# Fitting a nanobody to a Sushi domain-containing protein

A binder for this site must cover greasy side chains while satisfying the charged and polar groups beside them, because burying those without a partner costs energy. The target is a Sushi domain-containing protein from Mycobacteroides, and the binder is a 114-residue nanobody. All structures and outcomes here are computed, with no laboratory measurement.

Target sequence: MCFGTGSPPALADTYGVRHFTTPSGNIFCIIVNEWPKPSVRCDLNEATFTPPPRPSTDCHGVWGRSVTMTIGESPAFHCISDWAGGENLFVLKYGDDTKVGPFQCSSGVDGITCVDTTTGRGFRLARQSYEFLR

Starting nanobody: DVQLQESGGGLVQAGGSLRLSCAASGSTSTLIGMGWWRQAPGKEREFVARIKNDGSTKLADSVKGRFTISIDSAENTLALQMNRLKPEDTAVYYCFARSVFDYWGQGTQVTVSS

Predicted structure:
Amino acid sequence: MCFGTGSPPALADTYGVRHFTTPSGNIFCIIVNEWPKPSVRCDLNEATFTPPPRPSTDCHGVWGRSVTMTIGESPAFHCISDWAGGENLFVLKYGDDTKVGPFQCSSGVDGITCVDTTTGRGFRLARQSYEFLR
Amino acid sequence: DVQLQESGGGLVQAGGSLRLSCAASGSTSTLIGMGWWRQAPGKEREFVARIKNDGSTKLADSVKGRFTISIDSAENTLALQMNRLKPEDTAVYYCFARSVFDYWGQGTQVTVSS
Repeated sequence: MCFGTGSPPALADTYGVRHFTTPSGNIFCIIVNEWPKPSVRCDLNEATFTPPPRPSTDCHGVWGRSVTMTIGESPAFHCISDWAGGENLFVLKYGDDTKVGPFQCSSGVDGITCVDTTTGRGFRLARQSYEFLR
Repeated sequence: DVQLQESGGGLVQAGGSLRLSCAASGSTSTLIGMGWWRQAPGKEREFVARIKNDGSTKLADSVKGRFTISIDSAENTLALQMNRLKPEDTAVYYCFARSVFDYWGQGTQVTVSS
């Protein structure tokens, strides 16, 4: 088995999984447009910015390298497993964007920007900085 | 959501073999990868092996040549075949799955006696 009915193509998955990286290979994103909670996540392989303080929850992994946003909610950092060196299936070139359901992610030299198009909330992630968008 | 259930752990003599299984249920079509991590007493959890939705695999250097990761697509289960087990392989083995969120199983104990 590949997961589900086969590996969905990164470019055309209207049923709801899009997995991609940026040209530098430093940022990996997953968009899931599946009820009940469509969501997007982007991970940084390397970052130099100072993230928000680590929460006191049971985190068995890495803090400050991953931002997640669920439909209708604000983006937030999440504790993730250390997934050493994911291979990239699809590269979202600088200047391009991709949209799956309510989420649109745009790739630029200043990082990846993902927006919940129903609220205008979103985030930008790059090696040197992050921003949460209203 | 995705639920993961490990099985196949137990006690084995050094040099022996075990096969761990992980059954996945729920929104499994959203997964982009699955794998195994382990945690020995007093140590941090460490990566063992993973398989991605494109079929590619990666194993930790400490288990290369001894462990094999695979998916049974008919059963929707992840497997870890562990051969030539050593006492240092003793740990709780966790199945994990990745989508937007990371999902973990409860863990299964593997004990390798000398």

Numbering runs sequentially along each chain rather than by an antibody scheme. Substitutions are always in the binder, and each candidate is compared with the baseline, the best design so far.

## S27K + S29Y

S27K + S29Y likely makes a looser binder than the starting design. Both CDR1 serines originally graze target E34. The candidate has no reliable modelled pose, so contacts cannot explain the loss.

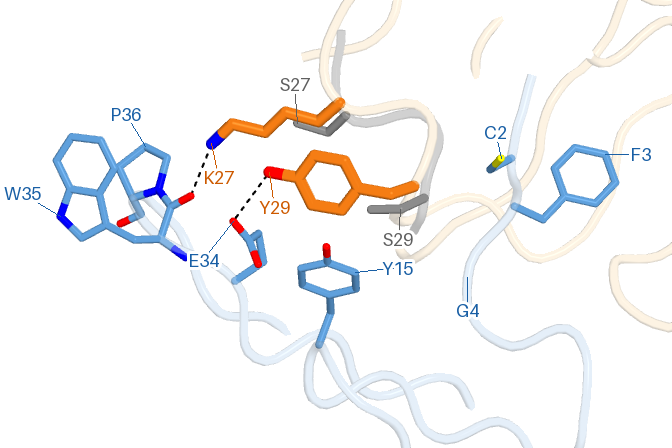
S27K + S29Y near target Y15, E34 and W35, with old side chains gray, new ones orange and target residues blue. In every panel, a dashed line is a polar contact in that particular model; the description keeps to bonds found in a majority of the models.

## S29Y + R98I + F101H

Variant S29Y + R98I + F101H behaves computationally as an improved binder. Y29 packs against target V17 and hydrogen-bonds to E34. In CDR3, I98 gives up arginine's hydrogen bonds to target S81 and rests on D82, plausibly relieving repulsion from target R41. H101 trades packing on target T68 for a hydrogen bond to S39. All three enter the baseline, their separate contributions unknown.

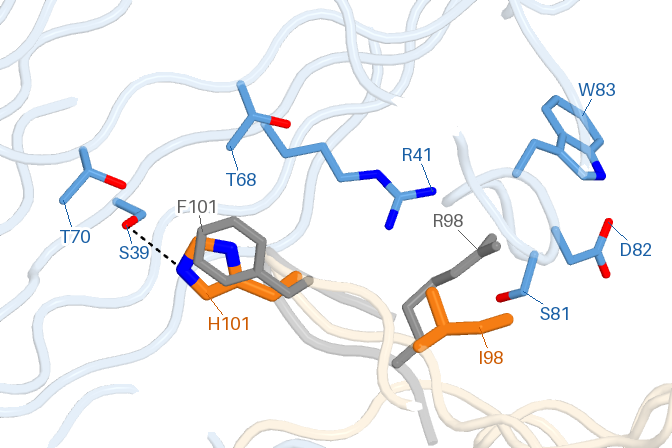
R98I + F101H with target S39, R41, T68, S81 and D82.

## Y29H + R50G

The Y29H + R50G variant is predicted to bind less strongly. H29 keeps the hydrogen bond to target E34 but leaves V17. In CDR2, glycine removes R50's salt bridge to target D82. Either loss could matter, and the baseline stands.

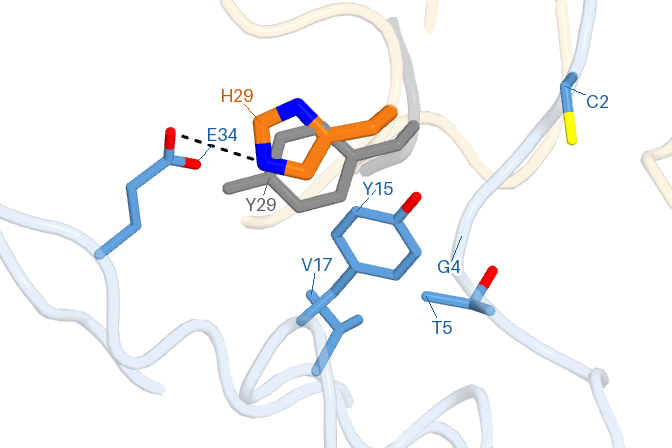
Y29H with target G4, V17 and E34.

## R50Y + H101Y

For predicted binding, R50Y + H101Y is detrimental. Y101 hydrogen-bonds to target T70 instead of S39, while Y50 only brushes D82. Both R50 replacements forfeit the salt bridge, suggesting that positive charge belongs here, though neither is tested alone.

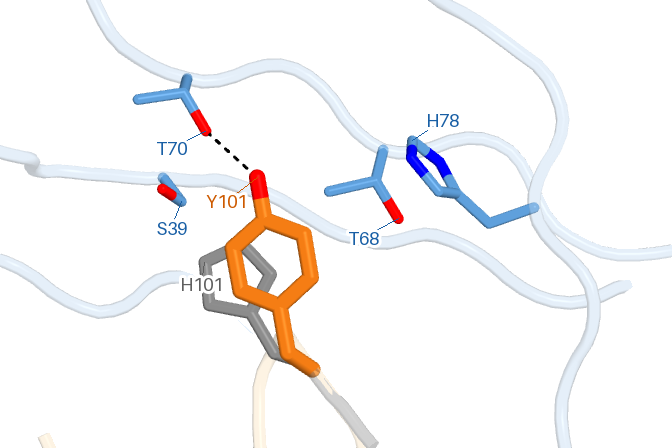
H101Y with target S39, T68 and T70.

## S27G + T30S

Binding after S27G + T30S is expected to be weaker. Glycine lacks the hydroxyl of S27 and loses the hydrogen bond to target E34. Binder S30 still meets target V32, but has one methyl group less to bury.

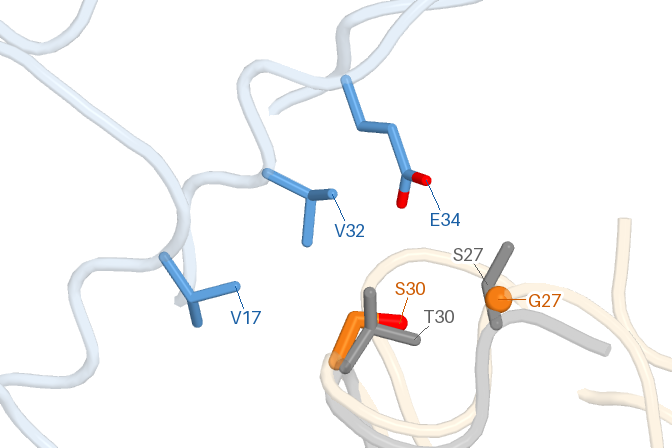
S27G + T30S with target V17, V32 and E34.

## S99F + D102E

The prediction for S99F + D102E is reduced binding. F99 adds packing on target V32, and E102 preserves aspartate's bonds to target R41 and S81. However, the pose shifts, and binder S27 and Y29 lose their hydrogen bonds to target E34. Extra bulk in CDR3 may displace CDR1.

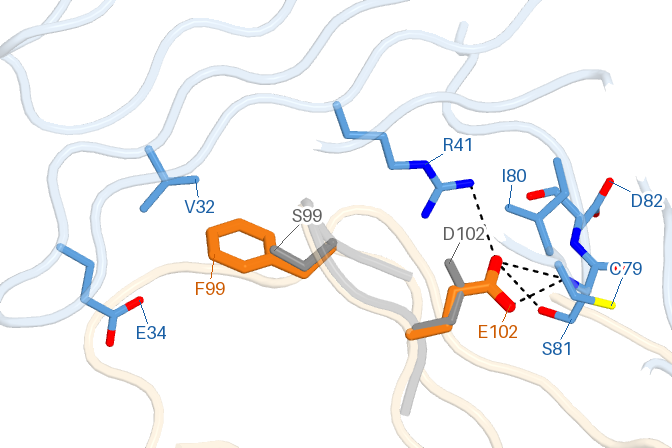
S99F + D102E with target V32, R41 and S81.

## T28P + V100I

T28P + V100I likely makes a much looser binder. I100 meets the same target residues as valine: I30, V32, S39, V40 and R41. P28 loses a marginal contact, and binder S27, Y29 and T30 each lose an interaction. Crowding by isoleucine or loop distortion by proline could be responsible.

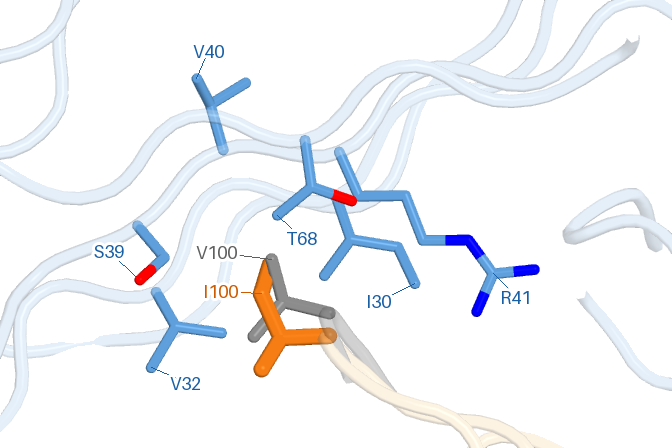
V100I with target I30, V32, S39 and R41.

## F96K + S99G

Variant F96K + S99G is modelled as a compromised binder. K96 replaces aromatic packing on target S81 and D82 with a hydrogen bond to S81, and framework W37 loses its hold on target G61 and S81. G99 keeps the backbone bond to target R41, but may make the loop too flexible.

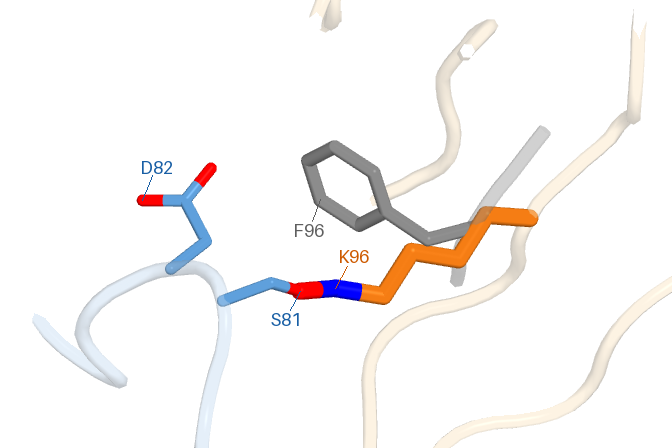
F96K with target S81 and D82.

## I32L + D54G

The I32L + D54G variant is predicted to bind more strongly. Binder L32 retains contact with target H19 and A84 and also reaches target I30. G54 sacrifices a hydrogen bond to the backbone of target E87, but removes a negative charge beside that glutamate. Better packing, less repulsion or both may explain the gain, and both substitutions join the baseline.

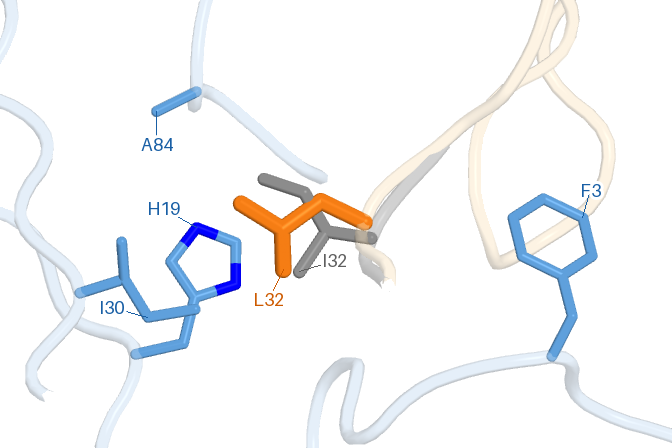
I32L with target H19, I30 and A84.

## Y29F + S99E

For predicted binding, Y29F + S99E is severely detrimental. In this baseline, Y29 makes a backbone hydrogen bond with target T5, whereas F29 merely skims E34. E99 keeps the backbone bond to target R41 but gains no salt bridge, so its charge may go unsatisfied. Binder S27 also loses target E34.

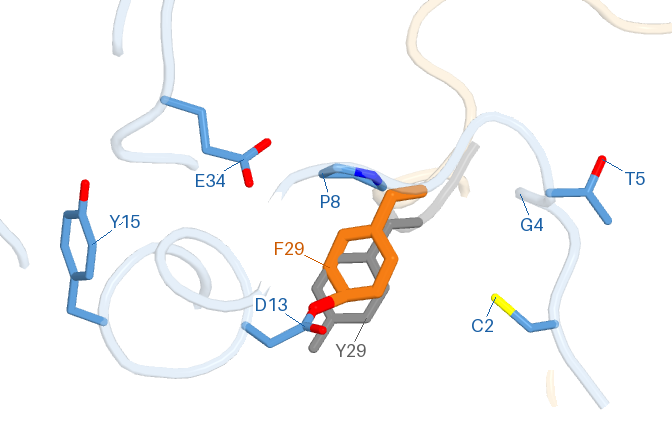
Y29F with target T5, Y15 and E34.

## M34R + V100T

Binding after M34R + V100T is expected to be stronger. Threonine has nearly valine's shape and keeps its packing, while adding a hydrogen bond to target S39, a partner binder H101 now gives up. A backbone-mediated bond to target T68 also appears. Binder R34 loses methionine's contact with target F3 and finds no steady partner. The contacts suggest T100 as the likelier contributor, but both enter the baseline.

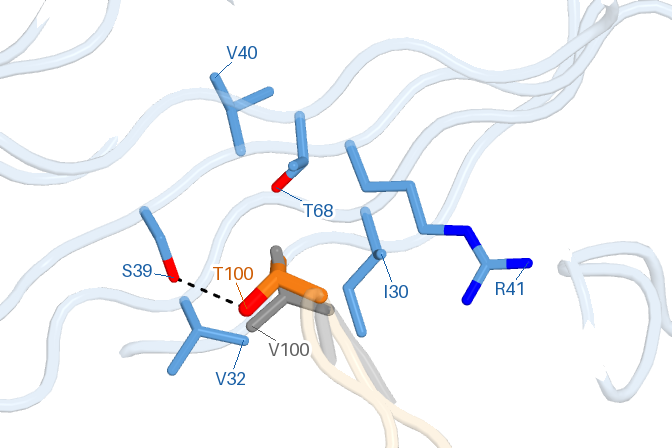
V100T with target I30, V32, S39, R41 and T68.

## K52G + H101S

The prediction for K52G + H101S is greatly reduced binding. K52 forms a salt bridge with target D82 and hydrogen-bonds to the backbone of W83 and G85, and glycine loses all of this. Position 101 makes only glancing contact either way, so the missing lysine is the more plausible cause.

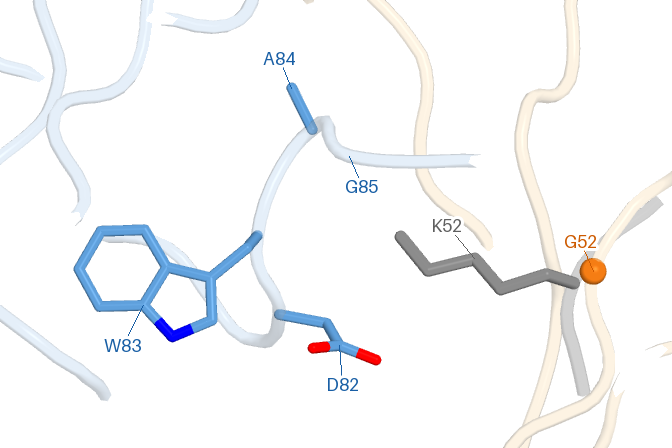
K52G with target D82, W83 and G85.

## T30R + G54Y + T100S

T30R + G54Y + T100S likely makes a looser binder. Binder R30 gains a salt bridge to target E34 but leaves V17, and Y54 packs on target G86 and E87. S100 keeps threonine's hydrogen bonds yet loses packing on target I30, V40 and R41. The new contacts apparently do not repay the lost packing.

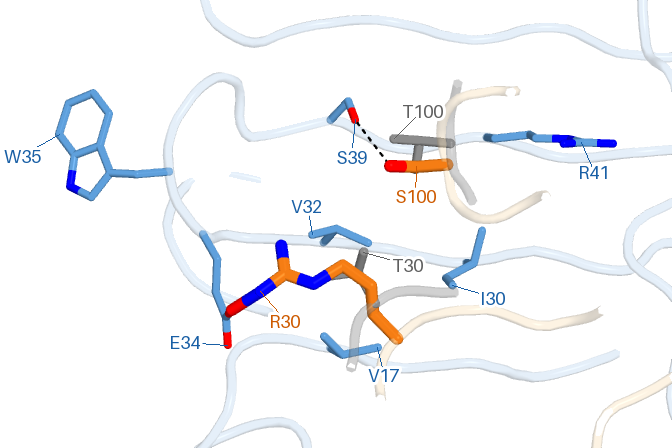
T30R + T100S with target V17, I30, E34 and S39.

## T30I + L32W + G54S

Variant T30I + L32W + G54S is modelled as a badly compromised binder. Binder I30 loses target V17, and S54 makes no lasting contact. W32 extends to target G85 and L89 and adds hydrogen bonds to the target backbone, while binder T100 loses its bond to target T68. The contacts do not readily explain so large a drop, although tryptophan may be too bulky.

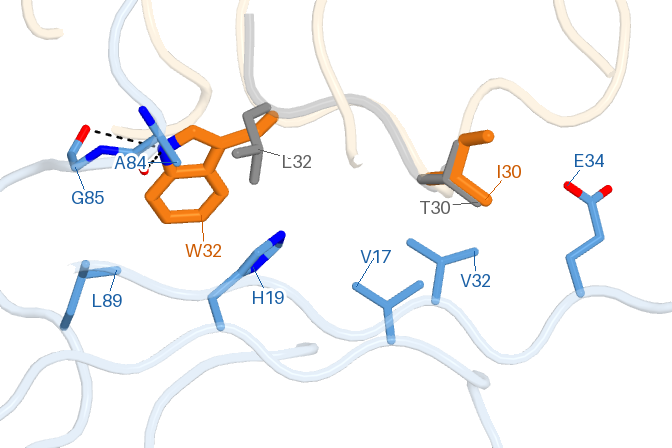
T30I + L32W with target V17, H19, A84, G85 and L89.

## S27R + L32E + S99V

The S27R + L32E + S99V variant is predicted to bind far less strongly. No dependable pose emerges, so any explanation is tentative. Binder E32 would put a charge where leucine covers target I30 and A84. R27 replaces a hydrogen-bond partner of target E34 with a long cation, as K27 earlier did to a lightly touching serine, and V99 adds branching beside the backbone bond to target R41.

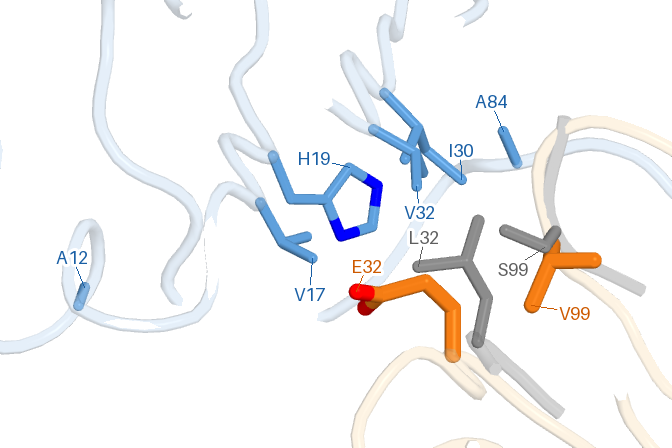
L32E + S99V with target H19, I30, V32 and A84.

## I98A + T100N

For predicted binding, I98A + T100N is strongly detrimental. A98 still touches target D82. N100 hydrogen-bonds to target I30 and S39, but loses packing on I30, V32 and V40 and the bond to T68. A polar amide seems a poor substitute for threonine's compact, partly nonpolar shape.

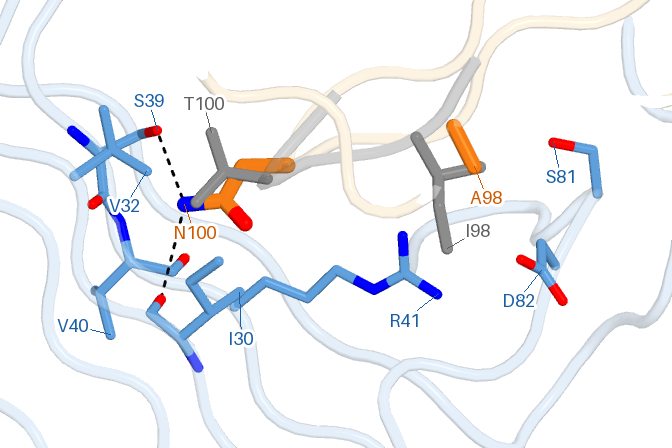
I98A + T100N with target I30, V32, S39 and D82.

## K52M + S56H

Binding after K52M + S56H is expected to be much weaker. H56 packs on target E87, which serine only grazes. Methionine approximates lysine's length but lacks its ammonium group, and the bonds to target D82, W83 and G85 disappear. Together with K52G, this suggests that the charged tip matters.

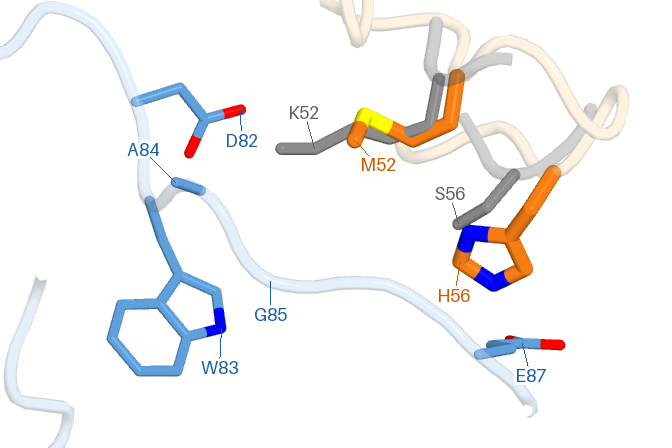
K52M + S56H with target D82, W83, G85 and E87.

## What this target wants from a binder

The best design carries S29Y, I32L, M34R, D54G, R98I, V100T and F101H. It is predicted to bind far better than the start, with a confidently modelled interface.

Final nanobody: DVQLQESGGGLVQAGGSLRLSCAASGSTYTLLGRGWWRQAPGKEREFVARIKNGGSTKLADSVKGRFTISIDSAENTLALQMNRLKPEDTAVYYCFAISTHDYWGQGTQVTVSS

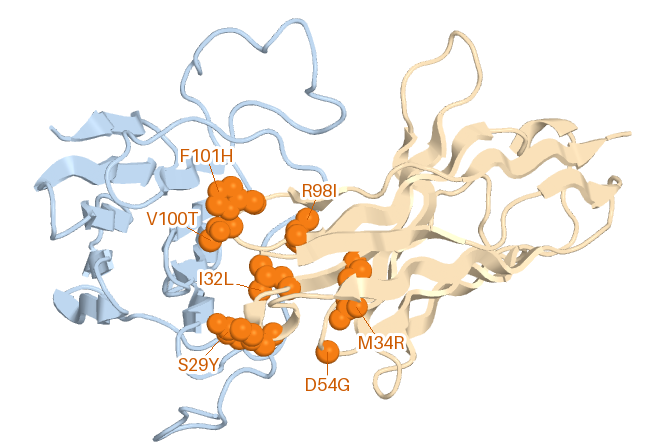
The final complex, with the target pale blue, the binder pale orange and changed side chains as orange spheres.

Because substitutions arrive in groups, preferences at single positions are inferences. The predictions favor a small, branched residue at binder position 100, preferably threonine, which packs on target I30 and V32 while bonding to S39. Beside it, binder S99 holds target R41 through the backbone and D102 pairs with its charge. Target D82 is best met by the positive binder residues R50 and K52, with nonpolar F96 and I98 alongside and framework W37 and W104 against target S81.

In CDR1, the predictions favor serine at 27 to bond with target E34, tyrosine at 29 and threonine at 30 over target V17, and leucine at 32 against target H19, I30 and A84. They disfavor like charges facing target R41 or E87, removal of the cations near D82, bulk or charge at binder position 32, and replacement of S99. Extra contacts alone are a poor guide, since several candidates gain them and still lose predicted affinity.